# Reshaping a minibinder against a Listeria EIIA domain

A histidine, set in a strand with a second histidine nearby, marks the site on our target, the EIIA 1 domain of a sugar-specific permease from Listeria. Hydrophobic side chains surround the pair, and acidic ones line the rim. Every structure and binding outcome described here is a computational prediction, not a measurement.

Target sequence: MNFFKKKTIIYSPGNGLIKSIDKVHDELFSTKALGDGFVLEPNESSIFAPVEGTITSIFPTKHAISIKTASNLEVLIHIGIDTVELDGKGFNLKVKEGTKVTKETEIVEVDFPFLESNGKDTDVIVIFTNLKEKPLAITEGLMKVNQEIGTIK

Starting binder, 89 residues: MKEIILFNLEEIKYLYKEFKKAPPDKQEKILKKMQRFNNLLPAELRKIEEEINPEQFEKLLKVIKKKVDKIIKKVKEKEREREKEKEKQ

Predicted starting complex, target first:
């Protein structure tokens, strides 16, 4: 019990397929150069917070959102690849910097057909940027939003 | 931290898309903005060098350099194409 009080629970940020970050079609993510993580292949537009914490930054083009947990874990949610080129189009933010989030908090609604029509991958990439040597074990497969898929102690 | 590095890299990508669409008189301003973000990358990388192991740092450096060099090459090709079009006029 006591050794779990700093545990961070990881939730699926949406309905869809949870897969390994090494499957991403961009070396910056797939080689874990920014950190270990996982990917959601979403089948619905609503994307939720994968960890509980506080929104610390949102890129001006709305495709990347950062969360900091109570245990100071830093989590980056990056939607798609080269989606900075969309200049914010296709992203409907539901939060702002300083918003406290739970697994039930929608952070962004994404027009994935629009992303696809502009030639963009739609993977929702979740990266733990300061995990260092802590192990990350993510349950892969089809998941429902808010489903627990892993923990970080 | 690493997200600042990502931000700088992605601003270069965004500005390259704008560079491709822009008329010649605006292309110089966009290129200068791209150069400013590229010039910030070494300093941001140095800030994290002590936070991550050398193999991970070299991996990050290699990926960033590959992506930036690809964009620089495309910019030079576009500038050459514009020079050739001007000579035909």
């Amino acid at each position: 019990m006591n050794f779990f009080k700093k545990k961070t629970i990881i939730y699926s940020p949406g309905n869809g397929l949870i897969k390994s970050i090494d499957k991403v079609h961009d070396e910056l993510f797939s080689t874990k150069a920014l950190g270990d993580g996982f990917v959601l292949e979403p089948n619905e537009s609503s994307i939720f917070a994968p960890v509980e914490g506080t929104i610390t930054s949102i890129f001006p083009t709305k495709h990347a959102i950062s969360i900091k947990t109570a245990s100071n874990l830093e989590v980056l949610i990056h939607i798609g690849i080269d989606t900075v080129e969309l200049d914010g189009k296709g992203f409907n933010l539901k939060v702002k910097e300083g918003t406290k989030v739970t697994k039930e908090t929608e952070i962004v609604e994404v027009d994935f057909p629009f992303l696809e029509s502009n030639g963009k991958d739609t993977d929702v990439i979740v990266i733990f940027t300061n995990l260092k040597e802590k192990p990350l074990a993510i349950t892969e497969g089809l998941m429902k939003v808010n489903q627990e898929i892993g923990t970080i102690k | 931290m690493k997200e600042i590095i990502l931000f700088n890299l992605e601003e270069i990508k965004y500005l390259y898309k704008e560079f491709k669409k822009a008329p010649p008189d605006k292309q110089e301003k966009i290129l200068k903005k791209m150069q400013r973000f590229n010039n910030l990358l070494p300093a941001e990388l140095r800030k994290i060098e002590e936070e991550i192991n050398p193999e991970q740092f070299e991996k990050l450096l290699k990926v960033i350099k590959k992506k930036v060099d690809k964009i620089i090459k495309k910019v030079k090709e576009k500038e050459r194409e514009r020079e050739k079009e001007k000579e035909k006029q």

The binder lays helix 1 across that histidine, target His78, and its partner His63, while helix 3 runs along the target's stretch from Asp26 to Ala33. Each candidate is made from the best design so far, the parent, and compared with it. All changes are in the binder.

## 1. Glu10Ala, Tyr14Phe and Leu60Arg

Following Glu10Ala, Tyr14Phe and Leu60Arg, the predicted complex is far less stable. In the parent, Glu10 hydrogen-bonds to both target histidines, Tyr14 hydrogen-bonds to target Asp87, and Leu60 rests on target Ala33. The changes remove both polar groups from these helix 1 positions and put a charge at a hydrophobic contact. The candidate cannot be placed reliably, and any of these could be responsible.

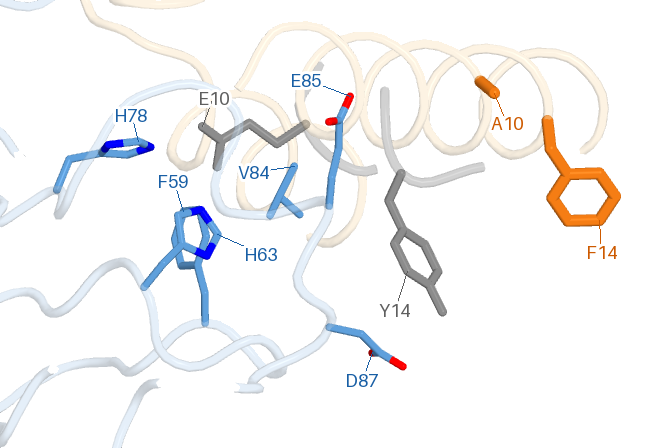
Glu10Ala and Tyr14Phe laid onto the parent's pose near target His63, His78 and Asp87, with old side chains gray, new ones orange and target residues blue. Only one of the repeated predictions is pictured each time, with dashes for its possible hydrogen bonds; a bond that most other predictions lack is treated as absent in the text.

## 2. Leu9Trp and Lys59Asn

The modelled interface after Leu9Trp and Lys59Asn is plausibly much less stable. Binder Leu9 only grazes target Leu28, while Lys59, on helix 3, hydrogen-bonds to the backbone of target Thr31. Tryptophan may be too bulky, or asparagine too short; with no dependable binding arrangement, we cannot tell.

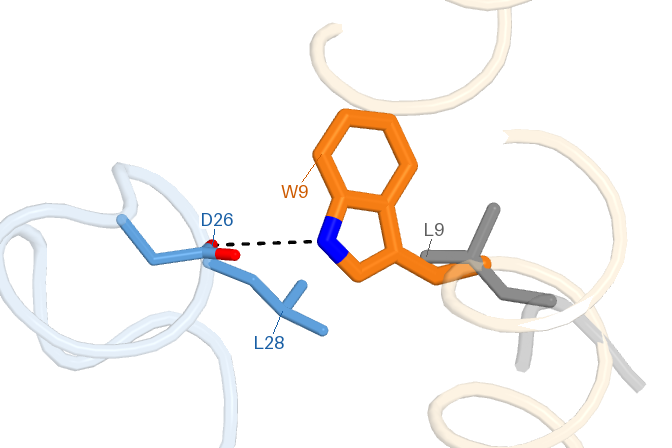
Leu9Trp beside target Asp26 and Leu28.

## 3. Lys2Asp, Glu3Gln and Lys59His

One would expect the Lys2Asp, Glu3Gln and Lys59His candidate to bind far more weakly than the parent. Binder Lys2 lies against target Leu34 and Thr129, Glu3 hydrogen-bonds to target Ser57 and Ser66, and Lys59 reaches target Thr31. The candidate's position is uncertain. Losing two lysines may be costly against an acidic rim, although no change is tested alone.

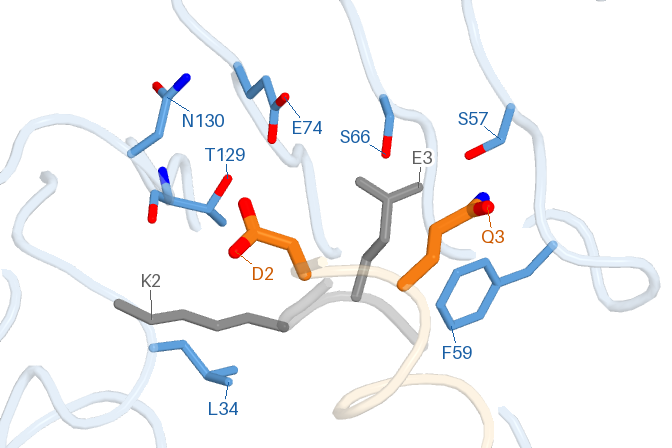
Lys2Asp and Glu3Gln laid onto the parent's pose near target Leu34, Ser57, Ser66 and Thr129.

## 4. Met1Gly

Judged against the parent, the Met1Gly candidate's predicted hold on the target is firmer. Met1, just ahead of helix 1, only brushes target Glu74, and glycine makes no lasting contact. Binder Glu3, however, now leans on target Phe59. Trimming an idle side chain may let the helix end settle, though the contacts explain little. This candidate becomes the parent.

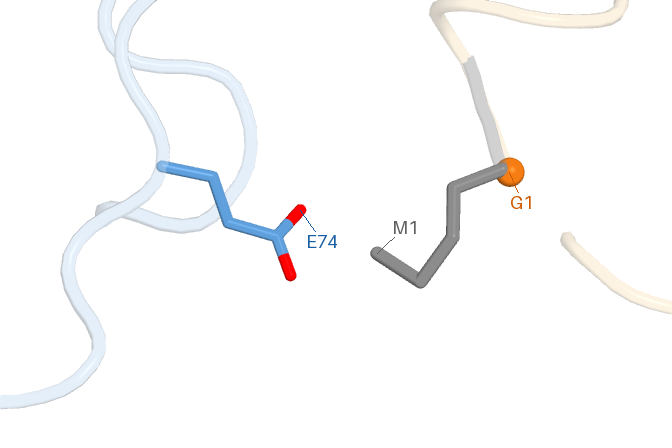
Met1Gly near target Glu74.

## 5. Glu10Gln and Leu60Glu

Computationally, the binder carrying Glu10Gln and Leu60Glu binds very unfavorably compared with the parent. Glutamine keeps the reach of Glu10 but lacks the charge that may strengthen its bonds to the target histidines. Glutamate at 60 also replaces a nonpolar partner of target Ala33. Either could explain why no trustworthy arrangement emerges.

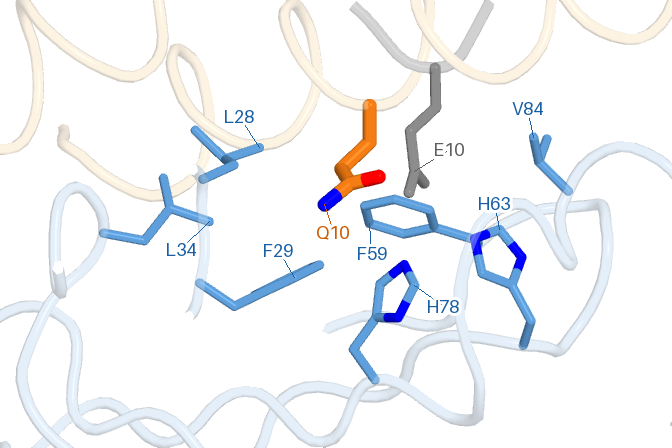
Glu10Gln laid onto the parent's pose near target His63, His78 and Val84.

## 6. Leu6Phe and Phe7Met

Following Leu6Phe and Phe7Met, the computed complex is much less stable. In the parent, binder Leu6 touches target Leu34 and Phe59, and Phe7 touches target Phe59 and Pro60. Both replacements remain hydrophobic, yet the candidate's placement is doubtful. Shape may matter as much as greasiness here, but the pair cannot tell us which change is at fault.

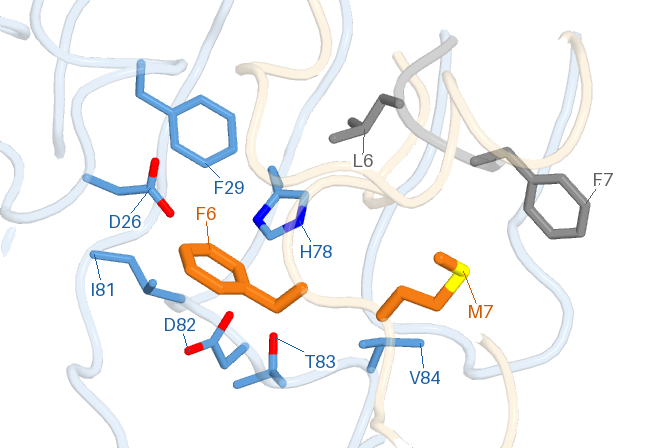
Leu6Phe and Phe7Met laid onto the parent's pose, with target Phe29, His78 and Val84.

## 7. Lys17Leu

The modelled interface after Lys17Leu is plausibly far less stable. Lys17, further along helix 1, lies against target Glu85. Leucine keeps that contact and adds target Asp87, but offers these acids no positive charge, a likely cause of the loss. The helix's start also shifts, gaining some contacts but losing hydrogen bonds from binder Lys2 and Glu3 to target Thr129 and Ser57. Touching more residues does not ensure a better match.

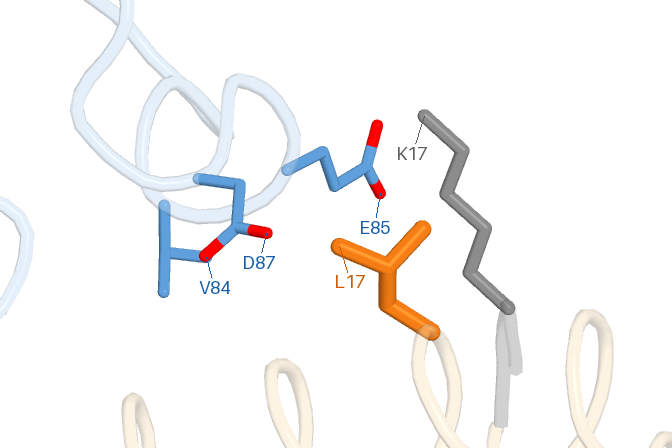
Lys17Leu beside target Val84, Glu85 and Asp87.

## 8. Leu9Asp, Glu10Leu and Val63Ile

One would expect the Leu9Asp, Glu10Leu and Val63Ile candidate to bind much more weakly than the parent. Leucine at 10 cannot hydrogen-bond to the target histidines, and aspartate at 9 brings charge near target Leu28. Isoleucine modestly enlarges binder Val63, which meets target Glu27 and Leu28. No reliable complex is available to separate these effects.

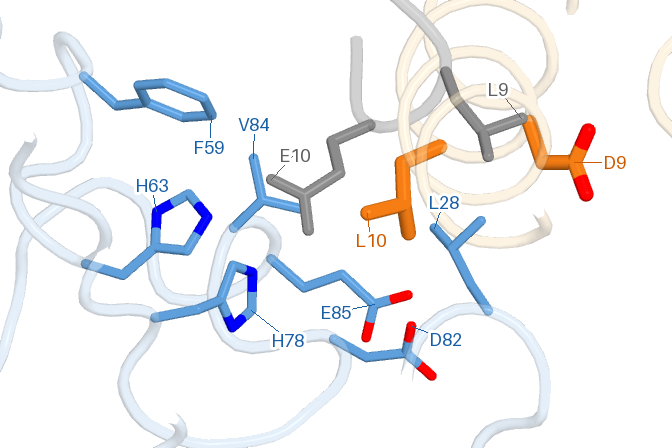
Glu10Leu and Leu9Asp laid onto the parent's pose near target Leu28, His63 and His78.

## 9. Glu10Thr and Lys17Phe

Judged against the parent, the Glu10Thr and Lys17Phe candidate's predicted hold is far looser. Its placement is unresolved. Threonine is probably too short to bridge the target histidines as Glu10 does, while phenylalanine, like leucine before it, removes the positive charge beside target Glu85.

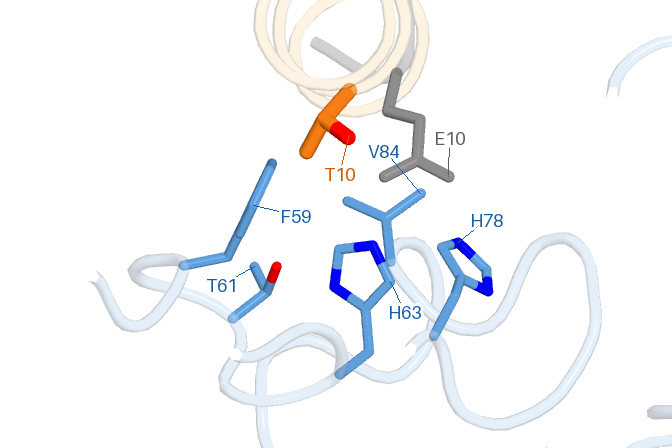
Glu10Thr near target His63, His78 and Val84.

## 10. Leu6Asp, Glu10Phe and Lys67Ser

Computationally, the binder carrying Leu6Asp, Glu10Phe and Lys67Ser compares very poorly with the parent. The changes put a charge where Leu6 meets target Leu34 and Phe59, a nonpolar ring where Glu10 meets the histidines, and a short neutral residue where Lys67 forms a salt bridge with target Asp26. Each is a plausible mismatch, and the candidate finds no convincing fit.

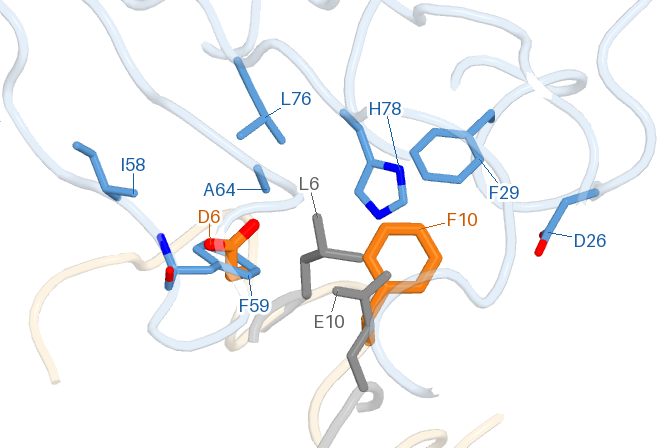
Leu6Asp and Glu10Phe laid onto the parent's pose near target Phe59, Leu76 and His78.

## 11. Glu10Trp, Lys13Tyr and Val63Tyr

Following Glu10Trp, Lys13Tyr and Val63Tyr, the predicted complex is far less stable. Aromatic rings replace the partner of the target histidines, the lysine that pairs with target Asp82, and the compact valine against target Leu28. Crowding and lost charge pairing are both possible, but the candidate's position is too uncertain to say.

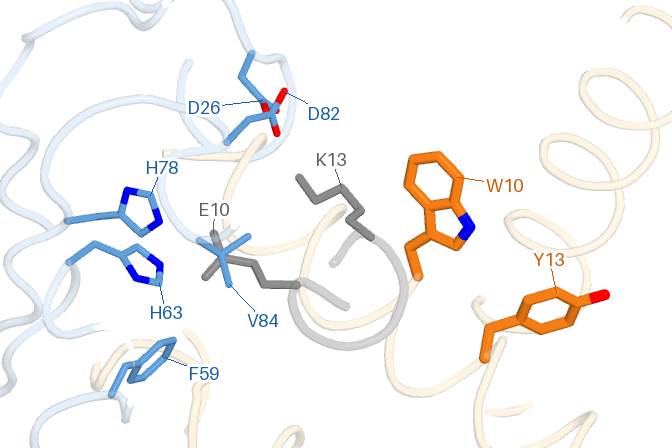
Glu10Trp and Lys13Tyr laid onto the parent's pose near target His63, His78 and Asp82.

## 12. Glu10Asp and Asn53Met

The modelled interface after Glu10Asp and Asn53Met is plausibly much less stable. Aspartate keeps the charge of Glu10 but is one carbon shorter, so reach toward the target histidines may also matter. However, methionine gives up the hydrogen bond from Asn53, in a binder loop, to target Glu133. Without a credible placement, the cause stays open.

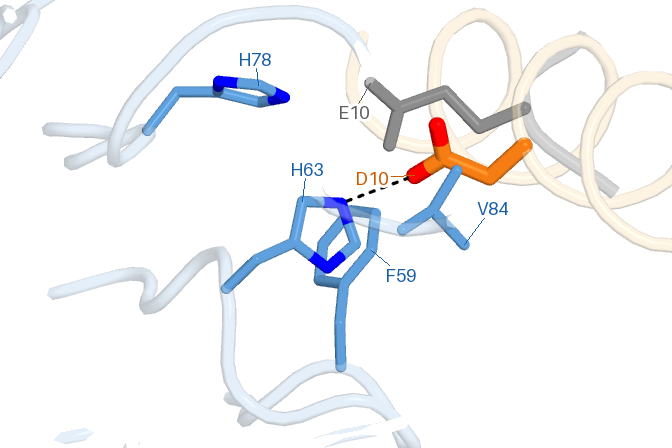
Glu10Asp near target Phe59, His63 and His78.

## 13. Leu60Phe

One would expect the Leu60Phe candidate to bind far more weakly than the parent. Phenylalanine touches target Ala33 just as leucine does, and the differences appear on helix 1. Binder Glu3 loses its hydrogen bonds to target Ser57 and Ser66 and approaches the like-charged target Glu74, a shift that a new salt bridge from Lys17 to target Glu85 apparently cannot offset. The larger ring may be nudging the whole binder.

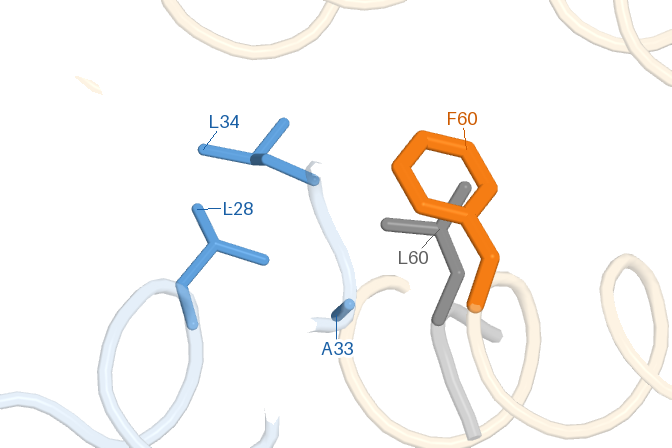
Leu60Phe beside target Leu28, Ala33 and Leu34.

## 14. Glu10Arg and Lys66Ala

Judged against the parent, the Glu10Arg and Lys66Ala candidate's computed hold is much looser. Arginine reverses the charge facing the target histidines, and alanine removes the salt bridge between binder Lys66 and target Glu27. Both could contribute, and again no dependable arrangement results.

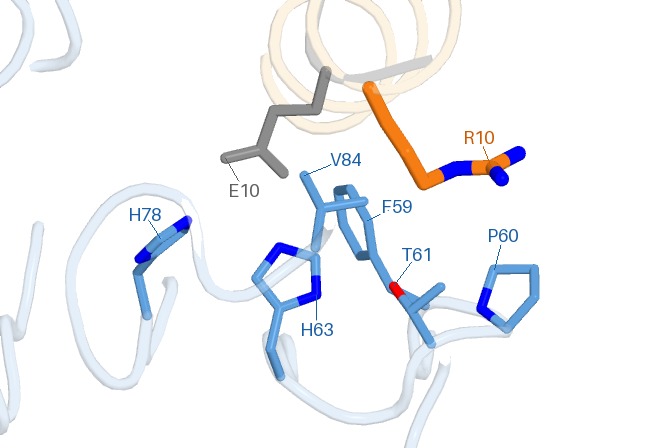
Glu10Arg near target Phe59, His63 and His78.

## 15. Glu3Leu and Leu6Phe

Computationally, the binder carrying Glu3Leu and Leu6Phe binds favorably compared with the parent. Leucine at 3 trades hydrogen bonds to target Ser57 and Ser66 for close contact with Ser66 and Leu76. Phenylalanine at 6 keeps target Leu34, leaves Phe59, and reaches Leu28, Phe29, Leu76 and His78. Binder Glu10 and Glu11 now touch target Phe59, while Lys2 loses its hydrogen bonds to the target backbone.

Better filling of a hydrophobic patch probably outweighs the lost bonds. Leu6Phe fared very differently alongside Phe7Met, so it may need Phe7 retained, Leu3 beside it, or both. The two changes are carried forward together.

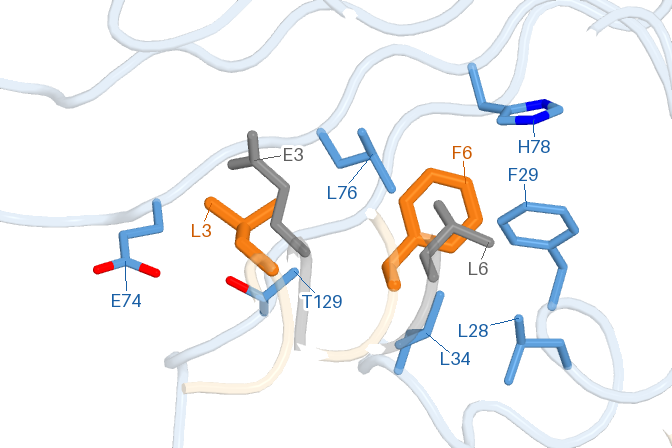
Leu6Phe and Glu3Leu among target Leu28, Phe29, Leu34, Leu76 and His78.

## 16. Lys2Thr, Glu11Gln and Val63Ile

Following Lys2Thr, Glu11Gln and Val63Ile, the predicted complex is more stable. Lys2 merely lies against target Leu34 and Thr129, whereas threonine hydrogen-bonds to the backbone of both and adds a main-chain bond to Thr129. Gln11 retains contact with target Phe59, and Ile63 with target Glu27 and Leu28. Binder Gln56 gains a hydrogen bond to the backbone of target Ala33, while Tyr14 loses its bond to target Asp87 and Lys59 loosens its packing. Thr2 is the most visible explanation, but none of the changes is isolated. All three are kept.

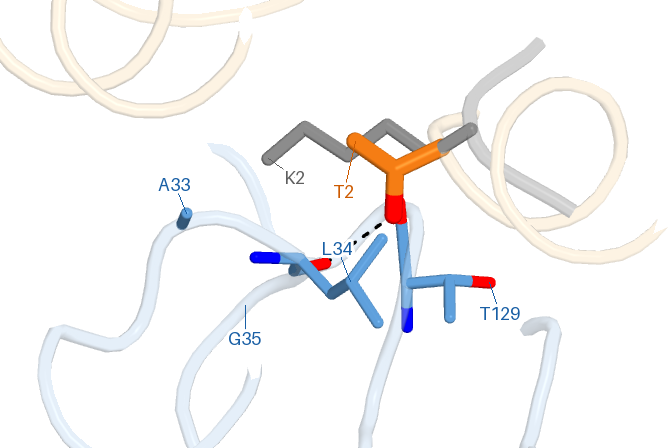
Lys2Thr beside target Ala33, Leu34, Gly35 and Thr129.

## What this target wants

The best design carries Met1Gly, Lys2Thr, Glu3Leu, Leu6Phe, Glu11Gln and Val63Ile. It is predicted to bind far better than the start, with a confidently modelled interface.

Final binder: GTLIIFFNLEQIKYLYKEFKKAPPDKQEKILKKMQRFNNLLPAELRKIEEEINPEQFEKLLKIIKKKVDKIIKKVKEKEREREKEKEKQ

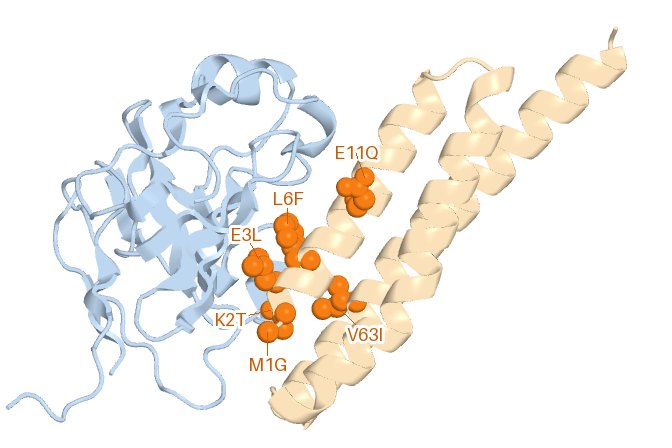
The final complex, with the target pale blue, the binder pale orange and side chains that differ from the start as orange spheres.

The predictions favor a helix 1 that begins with glycine and a small hydrogen-bonding residue, Thr2, against the target backbone. Leu3 and Phe6 then cover the hydrophobic patch around target Leu76, with Phe7 retained alongside. At binder position 10 they favor glutamate, which in the final model hydrogen-bonds to target His63. Every candidate replacing it fares far worse, though each carries other changes too.

Around the rim, the models favor lysines: binder Lys13 for target Asp82, Lys17 and Lys21 for Asp87, Lys66 for Glu27, and Lys67 for Asp26. Helix 3 also offers Gln56 and Lys59 to the target backbone, and medium-sized aliphatic residues, Leu60 and Ile63, to target Ala33 and Leu28. The clearest things to avoid, each predicted from a single change, are leucine in place of Lys17 and a bulky phenylalanine in place of Leu60.